Nanobody mutations against a bacterial enamine/imine deaminase

The target deaminase: MKQLISTPHATDWGDIPHSQGVAVPGLVFVSGQLGVDLETGKPAQGIHAQTEAVLRQIQAILEAAGCGMADVVKTNCYLTDRGRDYAGFNEIYRKFFPDPSAYPARVTVEVSALAPGCCIEIDAIAVRKIKER

The starting nanobody: EVQLVESGGGTVQPGGSLRLSCEVSGTSIFIHSTGWDRQAPGKQRELVATINHTGRTYYADSVKGRFAISRDKDKNTVYLEMNNLKPEDTAVYYCDVFAAIRRTGEIEYSWGQGTQVTVSS

Co-folded model of the target and the binder:
């Protein structure tokens, strides 16, 4: 049995066939989030702002699922220009995962393209307590 | 295919007003974020104003209180009312759409060819 997760605090992609998040017993899967500034509805400017936008949206989806960033066990991180952006991405990433004893498992790779204007995309997997909430 | 055609630019004196129009085809502007950027010679392109699918607006600090963005559903057109224009507002103004395209499911970021606004004494 799966639960679809949705929140107005993350991007609404309309007819694109995806859910912001999907929960099953014990786990929450968060779709790849893009660096869209929710105030303007457009990609934020630069790797720092985009990474912050991505991670805030992941956080919002997890909160709608009844968990938080501390519950994340895996992130997959996709950059369009790893050489240019890896350091700036990490600088912001550390703000959202500040405990070095609890870092999620992670992959970071360079991809040939993301949505136009976007330089970073991150998806996540989090744990959630099995007993009734 | 999304196409955007800007119009309404021109030359005005400081303190003057202009209204820019952007006719959009290939998608509905009421399901996307649309807006205006501008680029002055030798400067980076900057955001001016946006309006999202719910009607919420955003303005750059440099234009707040002077510019207003709006939409017309029947004409599928985005407007930018520009009041109390200053020489610093001189630029090419571009209308844009950032959106998931319903027919294809693809995410697009498209803009037109631009319209020149010149504010000079």
């Amino acid at each position: 049995m799966k639960q679809l997760i949705s929140t107005p605090h993350a991007t609404d992609w309309g007819d694109i066939p995806h859910s912001q998040g999907v929960a099953v017993p014990g786990l929450v899967f968060v779709s790849g989030q893009l660096g869209v500034d929710l105030e303007t509805g457009k990609p934020a400017q630069g790797i720092h702002a985009q990474t912050e936008a991505v991670l805030r949206q992941i956080q919002a989806i997890l909160e709608a699922a009844g968990c938080g960033m501390a519950d994340v066990v895996k992130t997959n991180c996709y950059l369009t220009d790893r050489g240019r952006d890896y350091a700036g991405f990490n600088e912001i990433y550390r703000k959202f995962f500040p405990d070095p004893s609890a870092y999620p498992a992670r992959v970071t790779v360079e991809v040939s393209a993301l949505a136009p204007g976007c330089c970073i995309e991150i998806d996540a997997i989090a744990v959630r307590k099995i007993k009734e909430r | 295919e999304v196409q955007l055609v800007e119009s309404g630019g021109g030359t005005v004196q400081p303190g003057g007003s202009l209204r820019l129009s952007c006719e959009v085809s290939g998608t509905s502007i009421f399901i996307h974020s649309t807006g205006w950027d501008r680029q002055a010679p030798g400067k980076q392109r900057e955001l001016v104003a946006t309006i999202n699918h719910t009607g919420r607006t955003y303005y750059a600090d440099s234009v707040k209180g002077r510019f207003a963005i709006s939409r017309d559903k029947d004409k599928n057109t985005v407007y930018l009312e520009m009041n109390n224009l200053k020489p610093e507002d001189t630029a090419v103004y571009y209308c844009d759409v950032f959106a998931a395209i319903r027919r294809t499911g693809e995410i697009e970021y498209s803009w037109g060819q631009g319209t020149q606004v010149t504010v000079s004494s």

The site lies in the target's loops, spanning T11 to I16, parts of L34 to P43, and A115 to G117. Residues are numbered sequentially along each chain, with no antibody scheme. All structures and binding outcomes here are predictions rather than measurements. Mutations are always in the nanobody, and each variant is compared with the parent sequence, the best design up to that point.

1. What does T50I+F98Y do, given that T50 hydrogen-bonds to the target's T40 backbone and F98 rests against its W13, V36, K42 and P43? The variant is predicted to bind far worse, and no reliable pose emerges. Isoleucine cannot make that hydrogen bond, and tyrosine brings a hydroxyl to a largely nonpolar patch; either could be responsible.

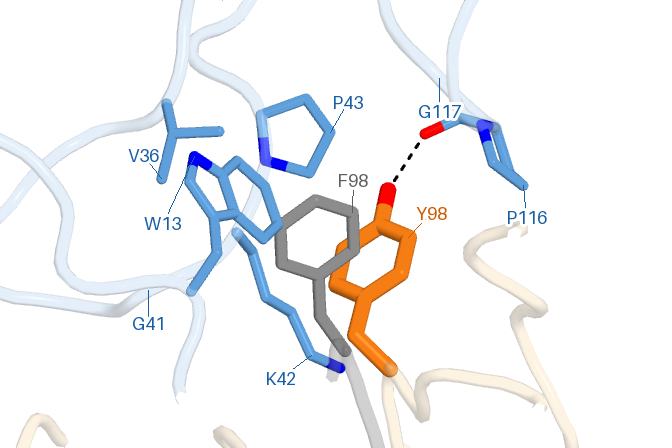
F98Y near target W13, V36, K42 and P43, with the old side chain gray, the new one orange and target residues blue. These views use one predicted model apiece and draw its polar contacts as dashes; some don't hold up in repeat predictions, and the text doesn't count them.

2. R102 forms a salt bridge with target D15, while I107 touches target W13, I16, A115 and P116. How does R102G+I107L fare? It comes out behind in the prediction, with an uncertain placement. Glycine removes the charge pair and may loosen CDR3, though leucine's share cannot be separated here.

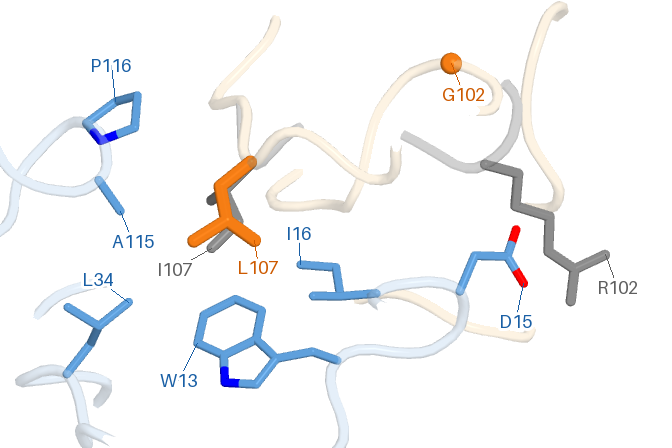
R102G+I107L beside target W13, D15, I16, A115 and P116.

3. What follows from H53N+Y109W, where H53 has no steady contact and Y109 lies against target K42, P43 and P116? This variant is expected to be a stronger binder and becomes the parent sequence. W109 keeps those partners and adds G117, while N53 only grazes target D12. The broader ring may cover the prolines better, although nanobody D37 and L47 lose their contacts with target K42.

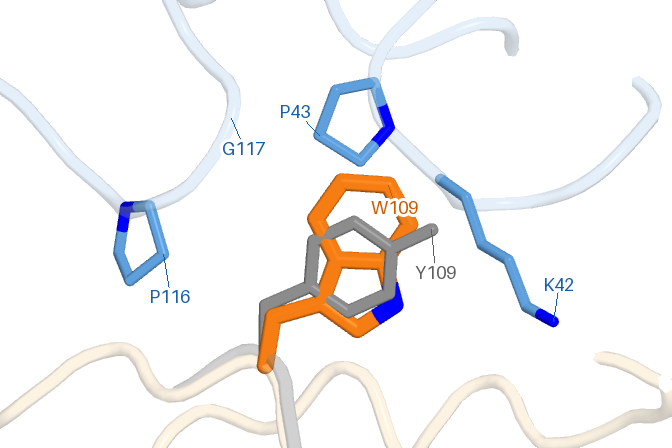
Y109W with target K42, P43, P116 and G117.

4. S33 hydrogen-bonds to the backbone of target G41, and T34 brushes target K42. Does S33T+T34N matter? Predicted binding is about the same, so the parent sequence stays. T33 touches G41 and K42 without the hydrogen bond, N34 has no steady partner, and nanobody D37 regains its salt bridge to K42. These shifts may cancel.

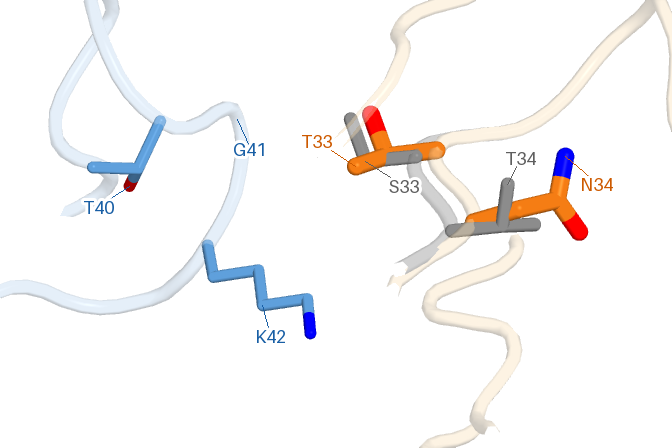
S33T+T34N next to target T40, G41 and K42.

5. How does Y58S+F98I compare, when Y58 covers target E39 and T40, and F98 meets target W13, V36, K42 and P43? It falls far behind in the prediction and has no dependable pose. Two aromatic rings disappear together, probably taking much packing surface with them.

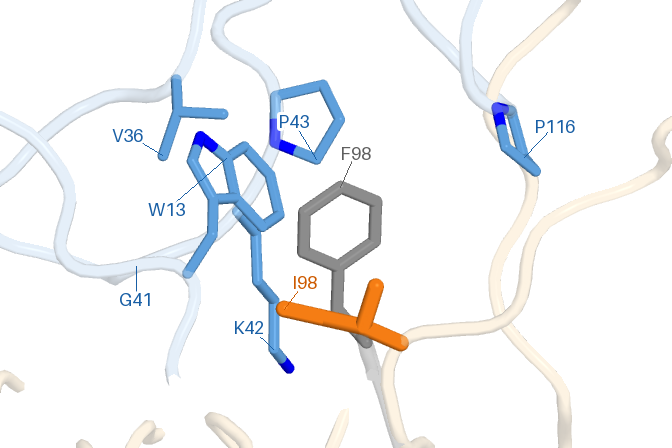
F98I, laid onto the parent's pose, among target W13, V36, K42 and P43.

6. S33 bonds to target G41, and D96 pairs with target K42. What about S33Q+D96E? A far weaker binder is expected, with no convincing placement. Glutamate keeps the charge, but both side chains lengthen, which suggests that reach matters around this loop.

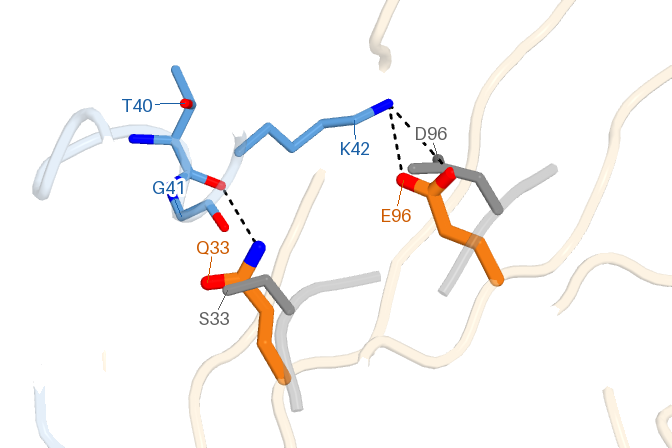
S33Q+D96E by target T40, G41 and K42.

7. What happens with S33Y+A100M, which replaces the serine bonded to target G41 and an alanine touching target W13 and I16? The variant is predicted to bind worse. Y33 rests on T40 and G41 without the hydrogen bond, and M100 finds no new partners. Nanobody D37 and L47 regain target K42, yet the serine's loss or the added bulk seems to cost more.

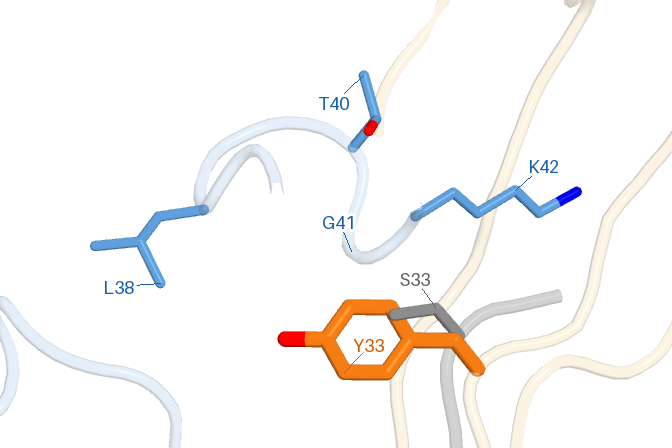
S33Y near target L38, T40, G41 and K42.

8. Where does S33Y+D96K land, altering the partners of target G41 and K42? It comes out far behind in the prediction, without a trustworthy pose. Since S33Y was less damaging alongside A100M, the likely extra cost is placing a positive lysine opposite K42.

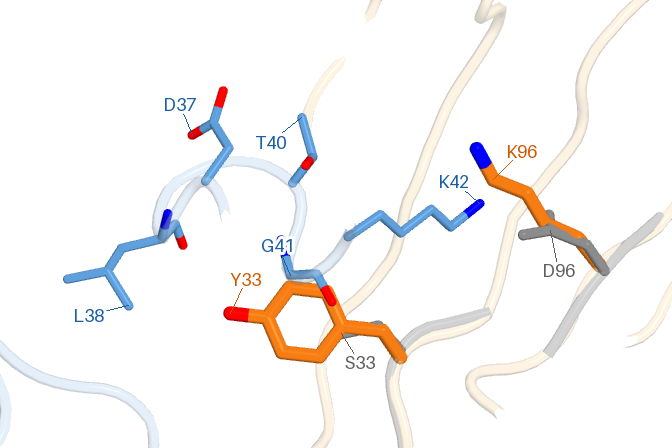
S33Y+D96K, laid onto the parent's pose, with target T40, G41 and K42.

9. Y58 lies over target E39 and T40, and D96 forms the salt bridge to target K42. What is the effect of Y58F+D96L? Predicted binding is far worse, and the placement is unresolved. Phenylalanine sheds only a hydroxyl, so suspicion falls on leucine, which cannot balance the lysine's charge.

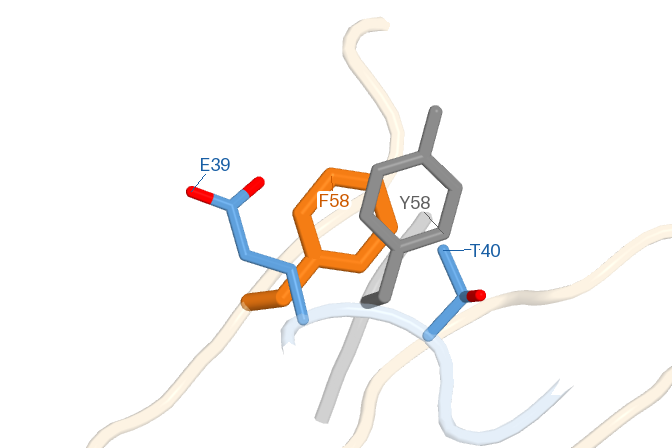
Y58F against target E39 and T40.

10. How does Y58W+I107L do, changing the ring on target E39 and T40 and the isoleucine on target W13, I16, A115 and P116? It comes out ahead in the prediction, and both mutations are kept. W58 has the same partners, perhaps covering them more fully, while L107 retains only W13 and A115. Nanobody F30 and H32 now reach target W13, and R102 stops packing against target D15. Leucine is thus tolerated at 107, pointing to R102G as the likelier problem in variant 2.

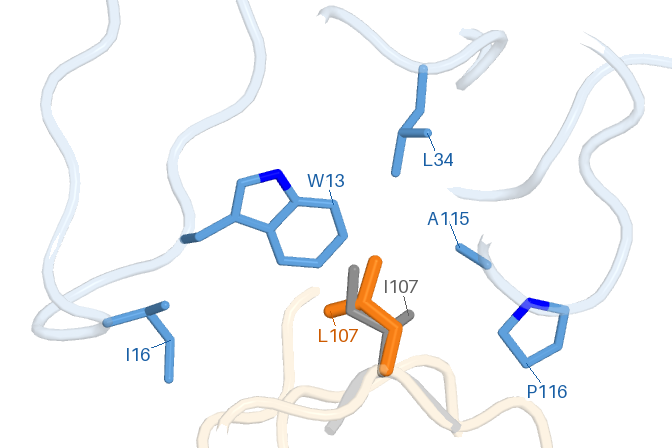
I107L among target W13, I16, A115 and P116.

11. N52 has no steady contact, and A100 now touches just target I16. What does N52L+A100F bring? The variant is predicted to bind better and takes over as the parent sequence. F100 spreads across target D15 and I16, and L52 skims target L38 to G41. Nanobody H32 and S33 gain hydrogen bonds to target G41 and K42, while F30 leaves target W13 and G14. Extra nonpolar coverage may explain the gain, but neither mutation is tested alone.

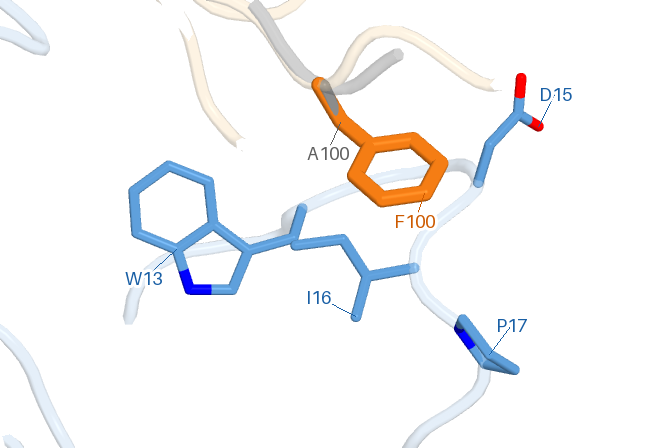
A100F beside target W13, D15, I16 and P17.

12. With W58 on target E39 and T40, and F100 on target D15 and I16, how does W58Y+F100L turn out? It is expected to be a far weaker binder, and no clear pose is found. Both side chains shrink, plausibly thinning the packing on two loops at once.

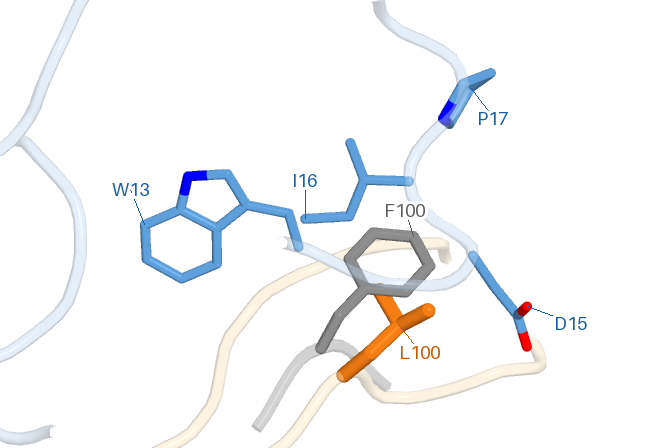
F100L near target W13, D15, I16 and P17.

13. S28 in CDR1 makes no steady contact with the target. What does S28F change? It comes out ahead in the prediction and is carried forward. F28 makes no steady contact either, but neighboring I29 now meets target I16, and F30 meets target D12 and W13. Nanobody H32 and S33 give up some contacts with target T40 to K42. The effect seems indirect, perhaps a reshaping of CDR1.

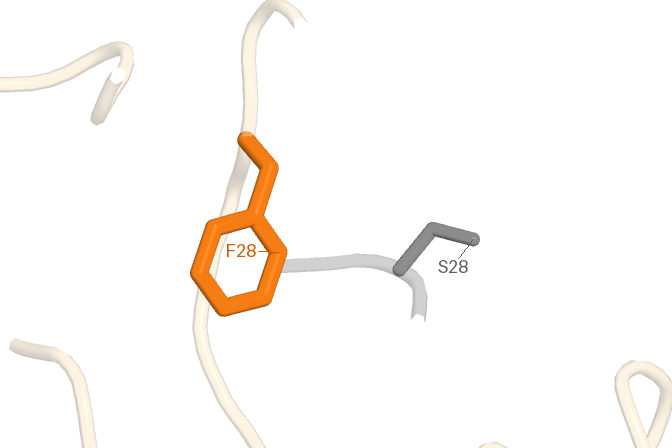
S28F, with the old binder laid onto the new pose and no target residue close enough to draw.

14. V97 grazes target K42, and F98 sits against target W13, V36 and P43. What comes of V97K+F98K? The variant is predicted to bind far worse and lacks a reliable pose. Two positive charges near K42, one replacing a ring on a nonpolar patch, are probably a poor match.

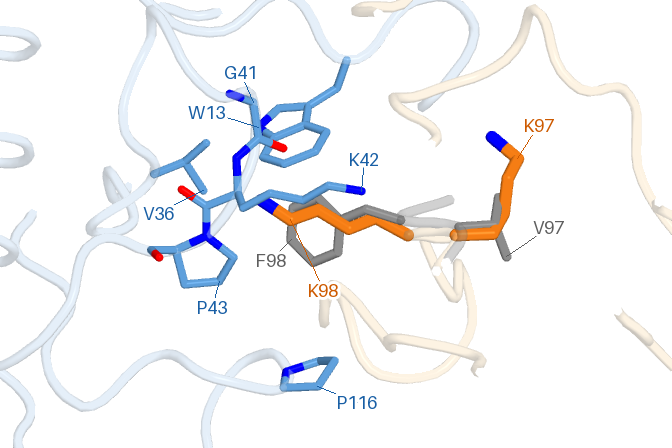
V97K+F98K, laid onto the parent's pose, by target W13, V36, K42 and P43.

15. T34 lightly touches target K42, and L52 now rests on target G41. How does T34Q+L52T compare? It is roughly level in the prediction and is not adopted. Q34 still only grazes K42, T52 brushes E39 to G41, and nanobody S33 picks up contact with K42. Both positions appear peripheral, hinting that F100 mattered more in variant 11.

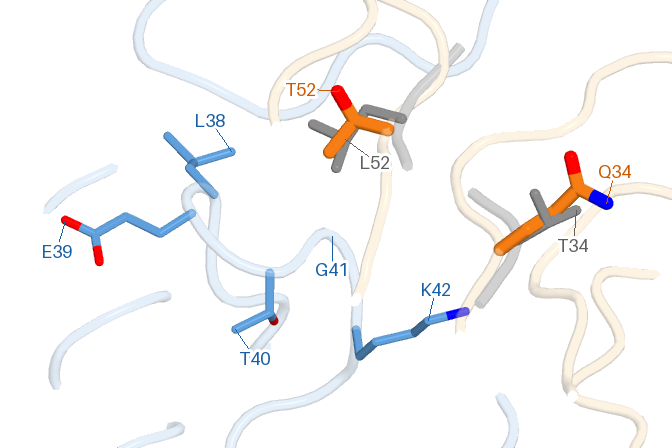
T34Q+L52T along target L38 to K42.

16. What does W58Y+W109H do to a parent whose tryptophans cover target E39 and T40, and target K42, P43, P116 and G117, respectively? A far weaker binder is expected. Y58 keeps both partners, but H109 holds only K42. Nanobody S33 loses its hydrogen bond to K42, while D37 regains its salt bridge there. Uncovering the prolines is a likely cost, though W58Y may contribute.

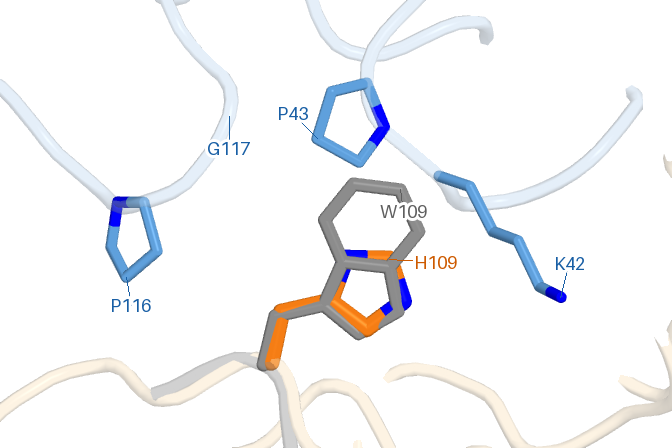
W109H with target K42, P43, P116 and G117.

The best design overall is variant 13, which carries S28F+N52L+H53N+Y58W+A100F+I107L+Y109W. It has a confidently modelled interface and is predicted to bind far better than the starting nanobody.

Its sequence: EVQLVESGGGTVQPGGSLRLSCEVSGTFIFIHSTGWDRQAPGKQRELVATILNTGRTWYADSVKGRFAISRDKDKNTVYLEMNNLKPEDTAVYYCDVFAFIRRTGELEWSWGQGTQVTVSS

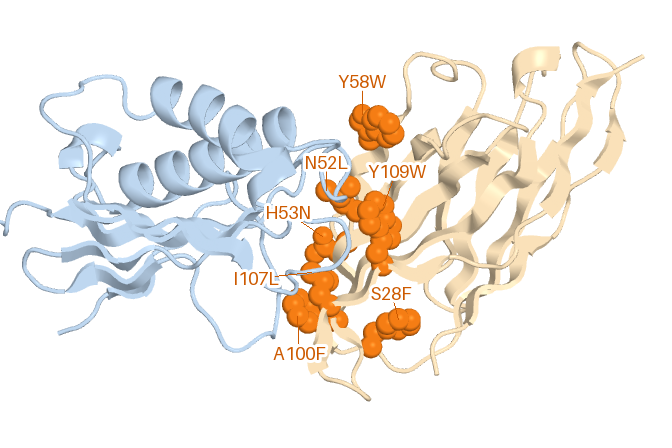
The final complex, with the target pale blue, the nanobody pale orange and side chains that differ from the start as orange spheres.

What does this target want from a binder? The predictions favor broad aromatic side chains: nanobody W109 over target P43, P116 and G117, W58 over E39 and T40, F98 against W13, V36 and P43, and F100 against W13 and I16. Nanobody I29, F30, H32 and L107 add packing around target W13 and I16, apparently helped from a distance by F28. Along the target's T40 to K42 stretch, the predictions favor short polar partners: nanobody S33 and T50 for backbone hydrogen bonds, and D96 for the lysine's charge. Positions 34 and 52 seem more forgiving.

The predictions argue against shrinking the aromatic rings, replacing F98 or D96, putting bulk at 33, using glycine at 102, or adding positive charge near target K42. Most of this evidence comes from paired mutations, so the role of each position remains an inference.